Engineer: A proline sits in a loop just beyond a strand bearing a lysine and a glutamate. That patch belongs to our target, Endospore appendages core domain-containing protein from Paenibacillus: MLASGRIFQRCGEAARIYYEAPDAPASAIVRIDNDTRCTMVVRIEQQRGRELGGTVEQGQQVSFAAPSLIRVKIECPGSSGICKGFYRIQLLR

The binder is a nanobody, numbered sequentially along its chain, and starts as: QVQLQESGGGLVQAGGSLRLSCAASGNISSLLYIGWYRQAPGKEREFVAAIFNTGKTAYADSVKGRFTISRDNAKNTVYLQMNSLKPEDTAVYYCASNVGDYWGQGTQVTVSS

Analyst: Every structure and binding effect discussed here is predicted, not measured. Each round is compared with the reference, the best design so far. Initially that is the starting nanobody, which has no reliable placement on the target.

Engineer: True or false: mutating leucine 32 and tyrosine 33 to phenylalanine, in the binder's CDR1 loop, would favor binding.

Analyst: False; the pair is predicted to disfavor it. One position gains a ring and the other loses a hydroxyl, but neither design docks clearly enough to explain the result.

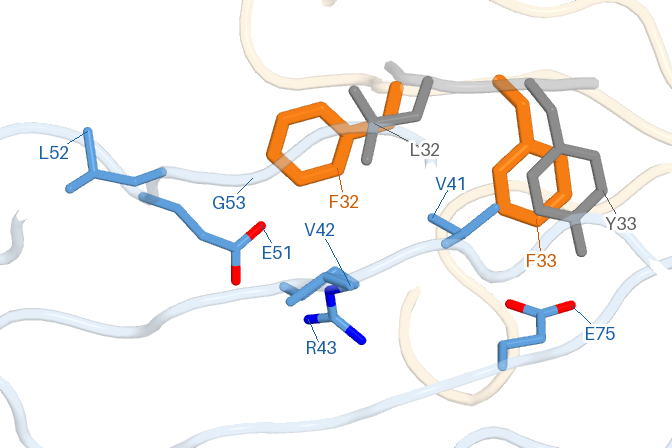
Leucine 32 and tyrosine 33 to phenylalanine, old side chains gray and new orange, with target Val41, Arg43 and Glu75 in blue. Each close-up shows one of several predicted models, with close polar atoms joined by dashes; the discussion ignores those that don't recur across predictions.

Engineer: Is tyrosine 33 to methionine, with phenylalanine 52 to tyrosine in CDR2, expected to increase affinity?

Analyst: No, a decrease is expected. A flexible chain replaces one ring and the other gains a hydroxyl, with no dependable contacts to interpret.

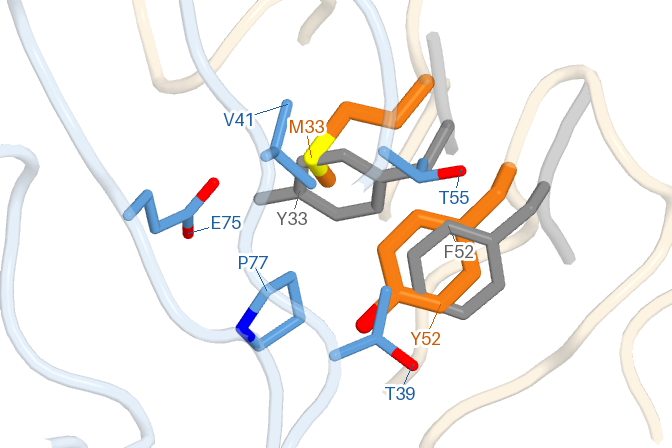
Phenylalanine 52 to tyrosine and tyrosine 33 to methionine, with target Thr39, Val41 and Pro77.

Engineer: Would tyrosine 33 to methionine alone leave the nanobody binding any differently?

Analyst: Yes, more weakly in the prediction. Methionine is unfavorable by itself, though the placement remains uncertain.

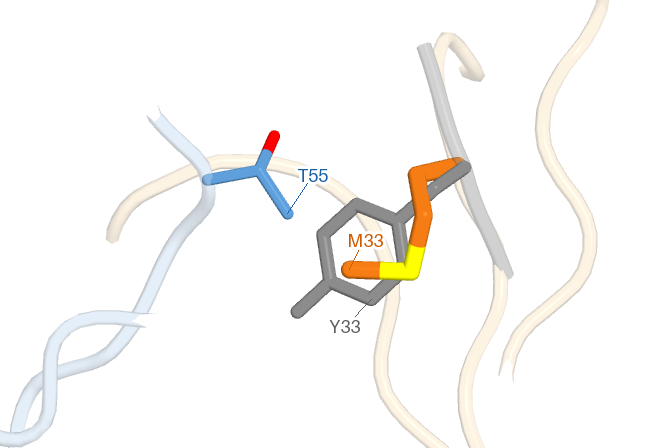
Tyrosine 33 to methionine, old binder overlaid on the new pose, with target Thr55.

Engineer: How does binding shift, if at all, with tyrosine 33 to arginine?

Analyst: Predicted binding shifts downward. Trading the ring for a positive charge leaves the docking unresolved.

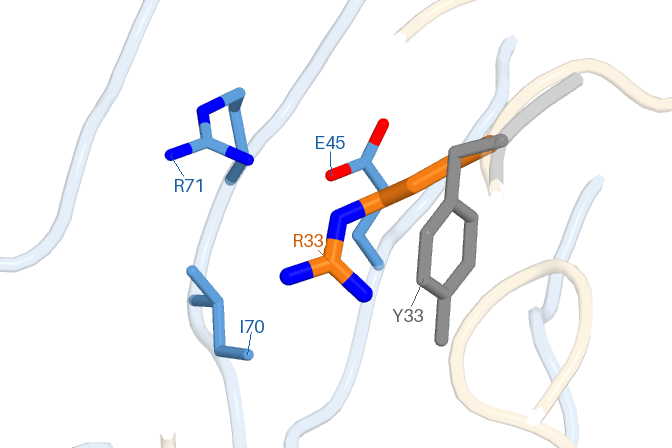
Tyrosine 33 to arginine, old binder overlaid on the new pose, with target Glu45, Ile70 and Arg71.

Engineer: Where does tyrosine 33 to phenylalanine, with glycine 100 to tyrosine in CDR3, stand?

Analyst: Behind the reference in computed binding. Without a trustworthy pose, I cannot blame either the lost hydroxyl or the added bulk.

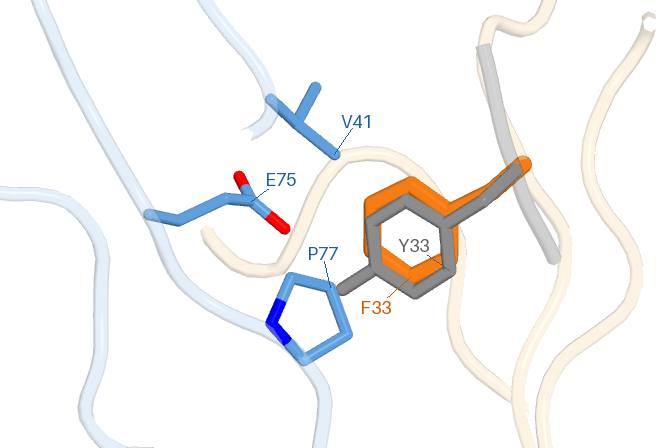
Tyrosine 33 to phenylalanine, with target Val41, Glu75 and Pro77.

Engineer: True or false: tyrosine 33 to asparagine, with lysine 56 to tyrosine in CDR2, would favor binding.

Analyst: False; modelled binding weakens, again without reliable contacts to say why. The starting design remains the reference.

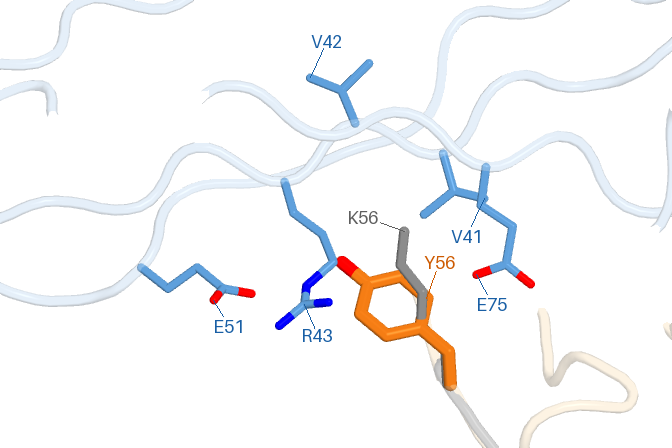
Lysine 56 to tyrosine, old binder overlaid on the new pose, with target Val41, Arg43 and Glu75.

Engineer: Are serine 97 to glutamine and valine 99 to alanine, both in CDR3, expected to increase affinity?

Analyst: Yes, a large increase is expected, and both are kept. A credible pose emerges, with hydrogen bonds from the binder's Gln97 to target Arg43 and from its Ala99 to target Glu75. Both use the binder's backbone, so the new side chains may help by letting the loop settle against the target. Neither mutation can be credited alone.

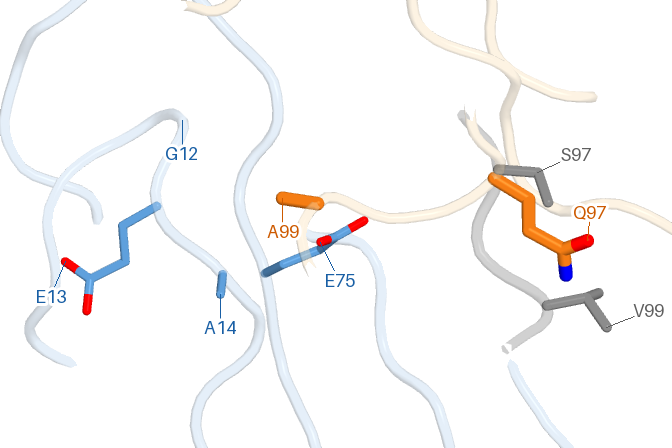
Valine 99 to alanine and serine 97 to glutamine, old binder overlaid on the new pose, with target Ala14 and Glu75.

Engineer: Would alanine 58 to asparagine in CDR2, with aspartate 101 to serine in CDR3, change binding?

Analyst: Yes, it is predicted to strengthen, and both join the reference. Binder Asn58 hydrogen-bonds to the backbone of target Pro77, whereas alanine has no consistent contact. That amide may explain the gain, but position 101, which makes no lasting contact either way, also sheds a charge.

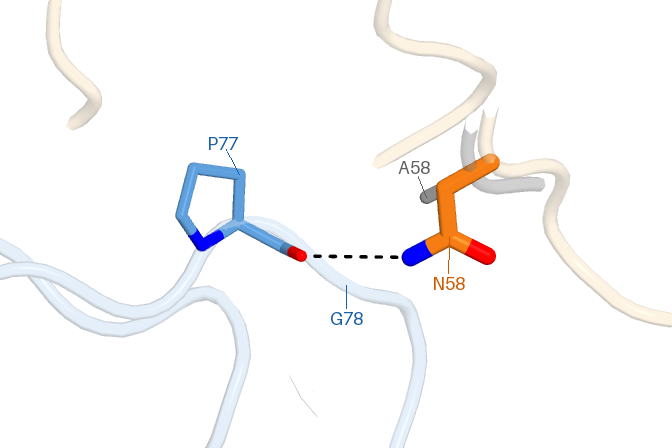
Alanine 58 to asparagine, with target Pro77 and Gly78.

Engineer: How does binding shift with leucine 32 to threonine and glycine 100 to valine?

Analyst: Sharply downward, by prediction. In the reference, Leu32 rests against target Val41, Arg43, Gly53 and Gly54, while binder Gly100 grazes target Ala14. The variant has no convincing placement. Shorter, polar threonine may cover that surface poorly, or valine may restrict the loop.

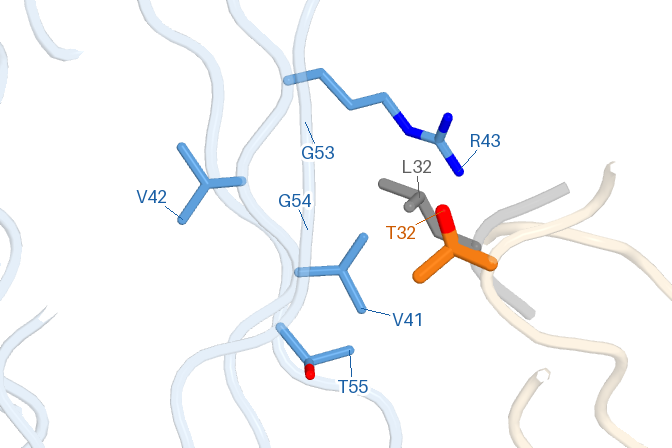
Leucine 32 to threonine, with target Val41, Arg43, Gly53 and Gly54.

Engineer: Where does asparagine 98 to glutamate, in CDR3, stand?

Analyst: Ahead of the reference in predicted binding, so it is carried forward. Asparagine only brushes target Arg43 and Glu75. Glutamate lies against target Ala15 and Arg43 and forms salt bridges with Arg43 and Lys73, so complementary charge probably helps. Binder Ala99 also gains a hydrogen bond to target Ala15, backbone to backbone.

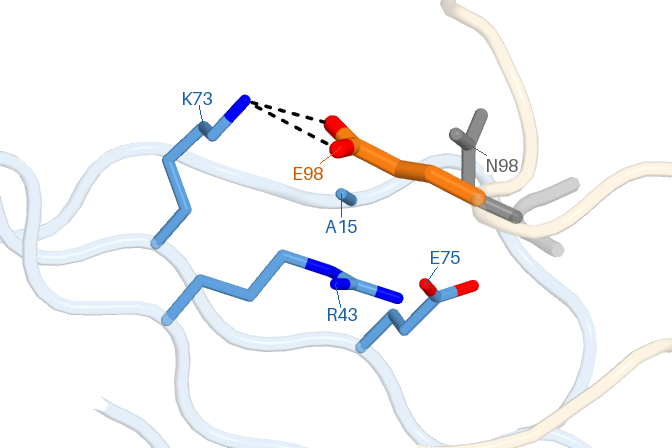
Asparagine 98 to glutamate, with target Ala15, Arg43 and Lys73.

Engineer: True or false: on this reference, tyrosine 33 to phenylalanine would favor binding.

Analyst: False; it is predicted to disfavor binding. The ring still meets target Val41, Glu75 and Pro77, but the hydrogen bond to Glu75 disappears, suggesting that the hydroxyl matters. Binder Ala99 also loses its bond to target Ala15.

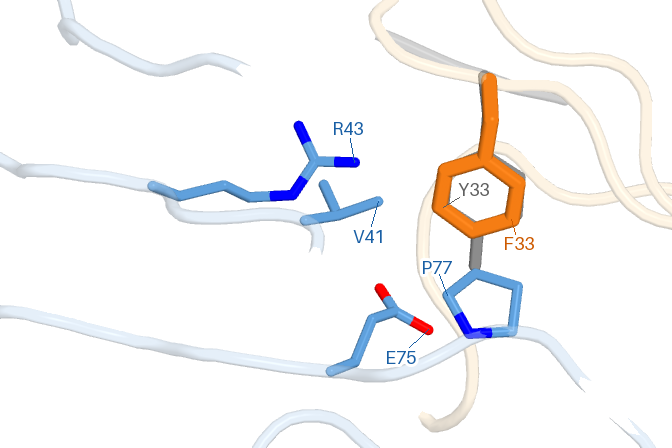
Tyrosine 33 to phenylalanine, with target Val41, Arg43, Glu75 and Pro77.

Engineer: Is tyrosine 33 to asparagine, with glycine 100 to isoleucine, expected to increase affinity?

Analyst: No, a large decrease is expected, and the pose becomes uncertain. Asparagine may be too short to replace tyrosine's contacts, and isoleucine may crowd target Ala14. This round cannot separate them.

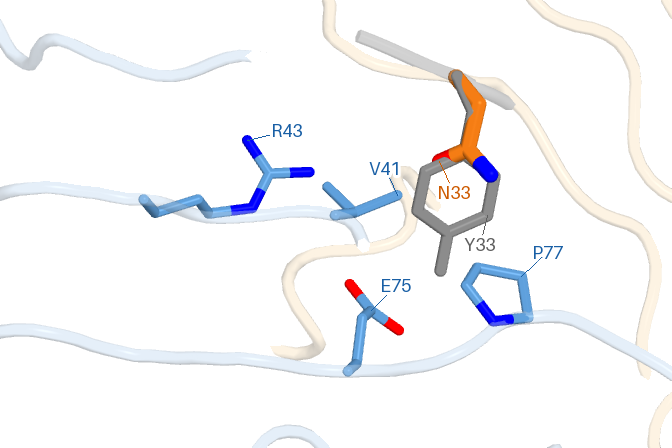
Tyrosine 33 to asparagine, overlaid on the earlier pose, with target Val41, Glu75 and Pro77.

Engineer: Would tyrosine 33 to tryptophan leave the nanobody binding any differently?

Analyst: Yes, more weakly as modelled. Tryptophan keeps the same packing partners and a hydrogen bond to target Glu75. Binder Tyr37 gains a bond to the backbone of target Gly12, while binder Glu98 loses its packing against target Arg43. The larger ring may shift the fit, but the contacts do not clearly explain the loss.

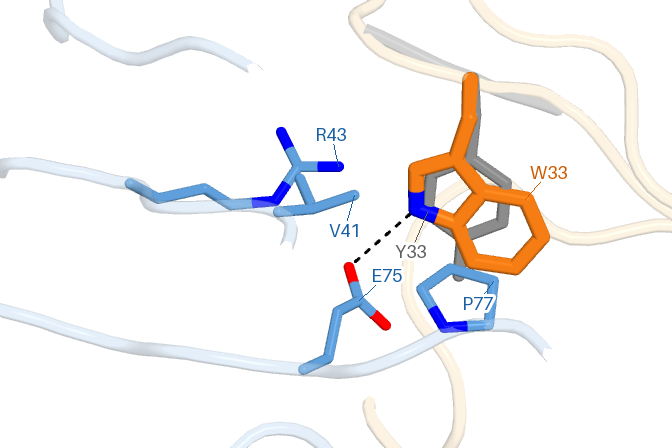
Tyrosine 33 to tryptophan, with target Val41, Glu75 and Pro77.

Engineer: How does binding shift with tyrosine 33 to valine?

Analyst: Computed binding drops steeply. Valine reaches target Val41 but not Glu75 or Pro77, and binder Glu98 again loses its packing against target Arg43. A new hydrogen bond from binder Tyr37 to target Glu75 apparently cannot make up for the missing ring.

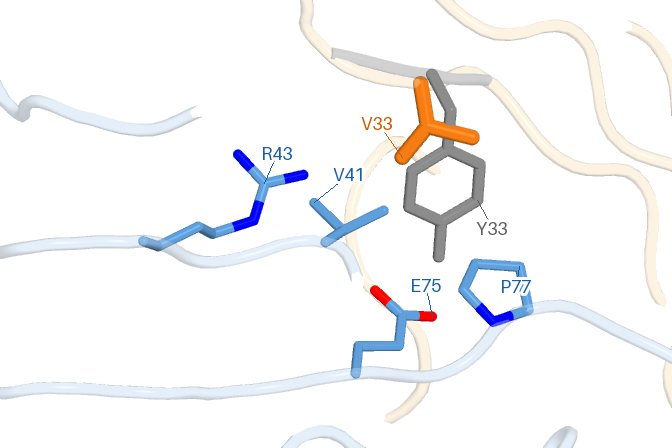
Tyrosine 33 to valine, with target Val41, Glu75 and Pro77.

Engineer: Where does tyrosine 33 to arginine, with phenylalanine 52 to aspartate, stand?

Analyst: Far behind the reference in predicted binding, with no dependable pose. Both original rings contact target Val41 and Pro77, and binder Phe52 also meets target Thr39. Charged replacements probably suit this largely nonpolar patch poorly.

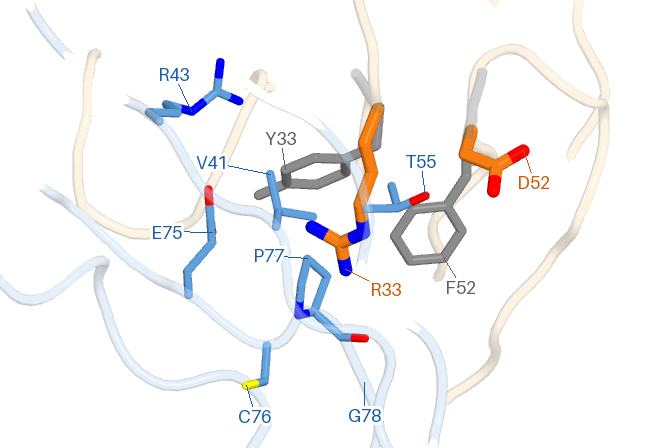
Tyrosine 33 to arginine and phenylalanine 52 to aspartate, overlaid on the earlier pose, with target Val41, Glu75 and Pro77.

Engineer: True or false: leucine 32 to glycine, with alanine 50 to valine in CDR2, would favor binding.

Analyst: False; predicted binding is much weaker, and the placement becomes unclear. Glycine removes leucine's packing surface, while valine adds bulk where binder Ala50 just skims target Pro77. Either could be responsible.

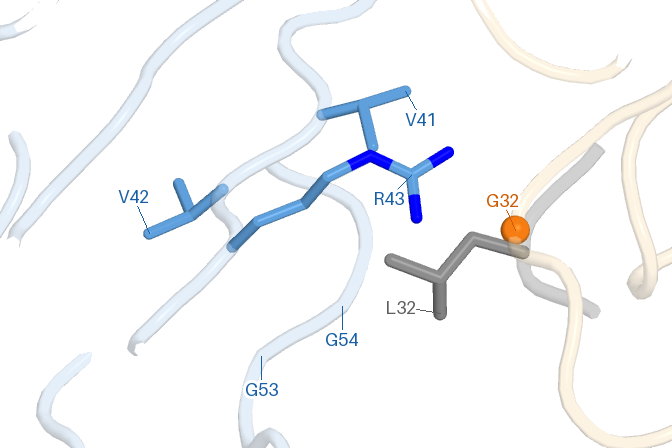
Leucine 32 to glycine, with target Val41, Arg43, Gly53 and Gly54.

Engineer: Which design is best overall?

Analyst: The one combining alanine 58 to asparagine, serine 97 to glutamine, asparagine 98 to glutamate, valine 99 to alanine and aspartate 101 to serine. It is predicted to bind far better than the start, with moderate confidence in its interface: QVQLQESGGGLVQAGGSLRLSCAASGNISSLLYIGWYRQAPGKEREFVAAIFNTGKTNYADSVKGRFTISRDNAKNTVYLQMNSLKPEDTAVYYCAQEAGSYWGQGTQVTVSS

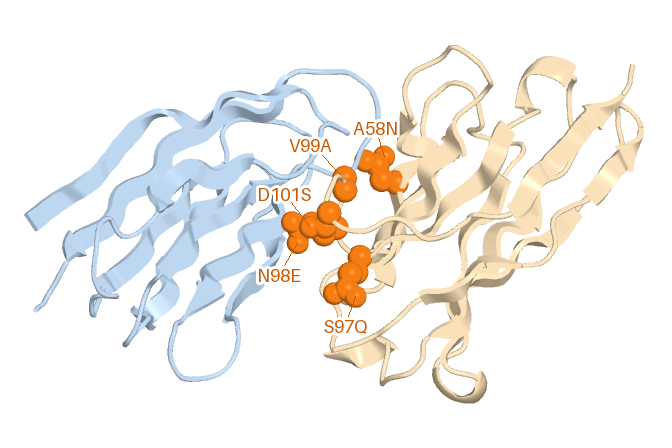
The whole final complex, target pale blue and binder pale orange, with side chains that differ from the start as orange spheres.

Engineer: What does this target want from a binder?

Analyst: The predictions favor nonpolar cover around target Val41 and Pro77, supplied by binder Leu32, Tyr33, Phe52 and framework Phe47. Tyrosine, offering both a ring and a hydroxyl for target Glu75, outperforms every replacement tried at 33.

Around that core, they favor an acidic binder residue at 98 facing target Arg43 and Lys73, with binder Gln97 and Ala99 providing backbone hydrogen bonds. Binder Asn58 offers an amide to the backbone of target Pro77, and binder Lys56 pairs with target Glu57 and bonds to Thr39.

They argue against replacing the binder's Tyr33, and against shrinking its Leu32, putting aspartate at 52 or enlarging Ala50 or Gly100, although those latter warnings rest only on paired mutations.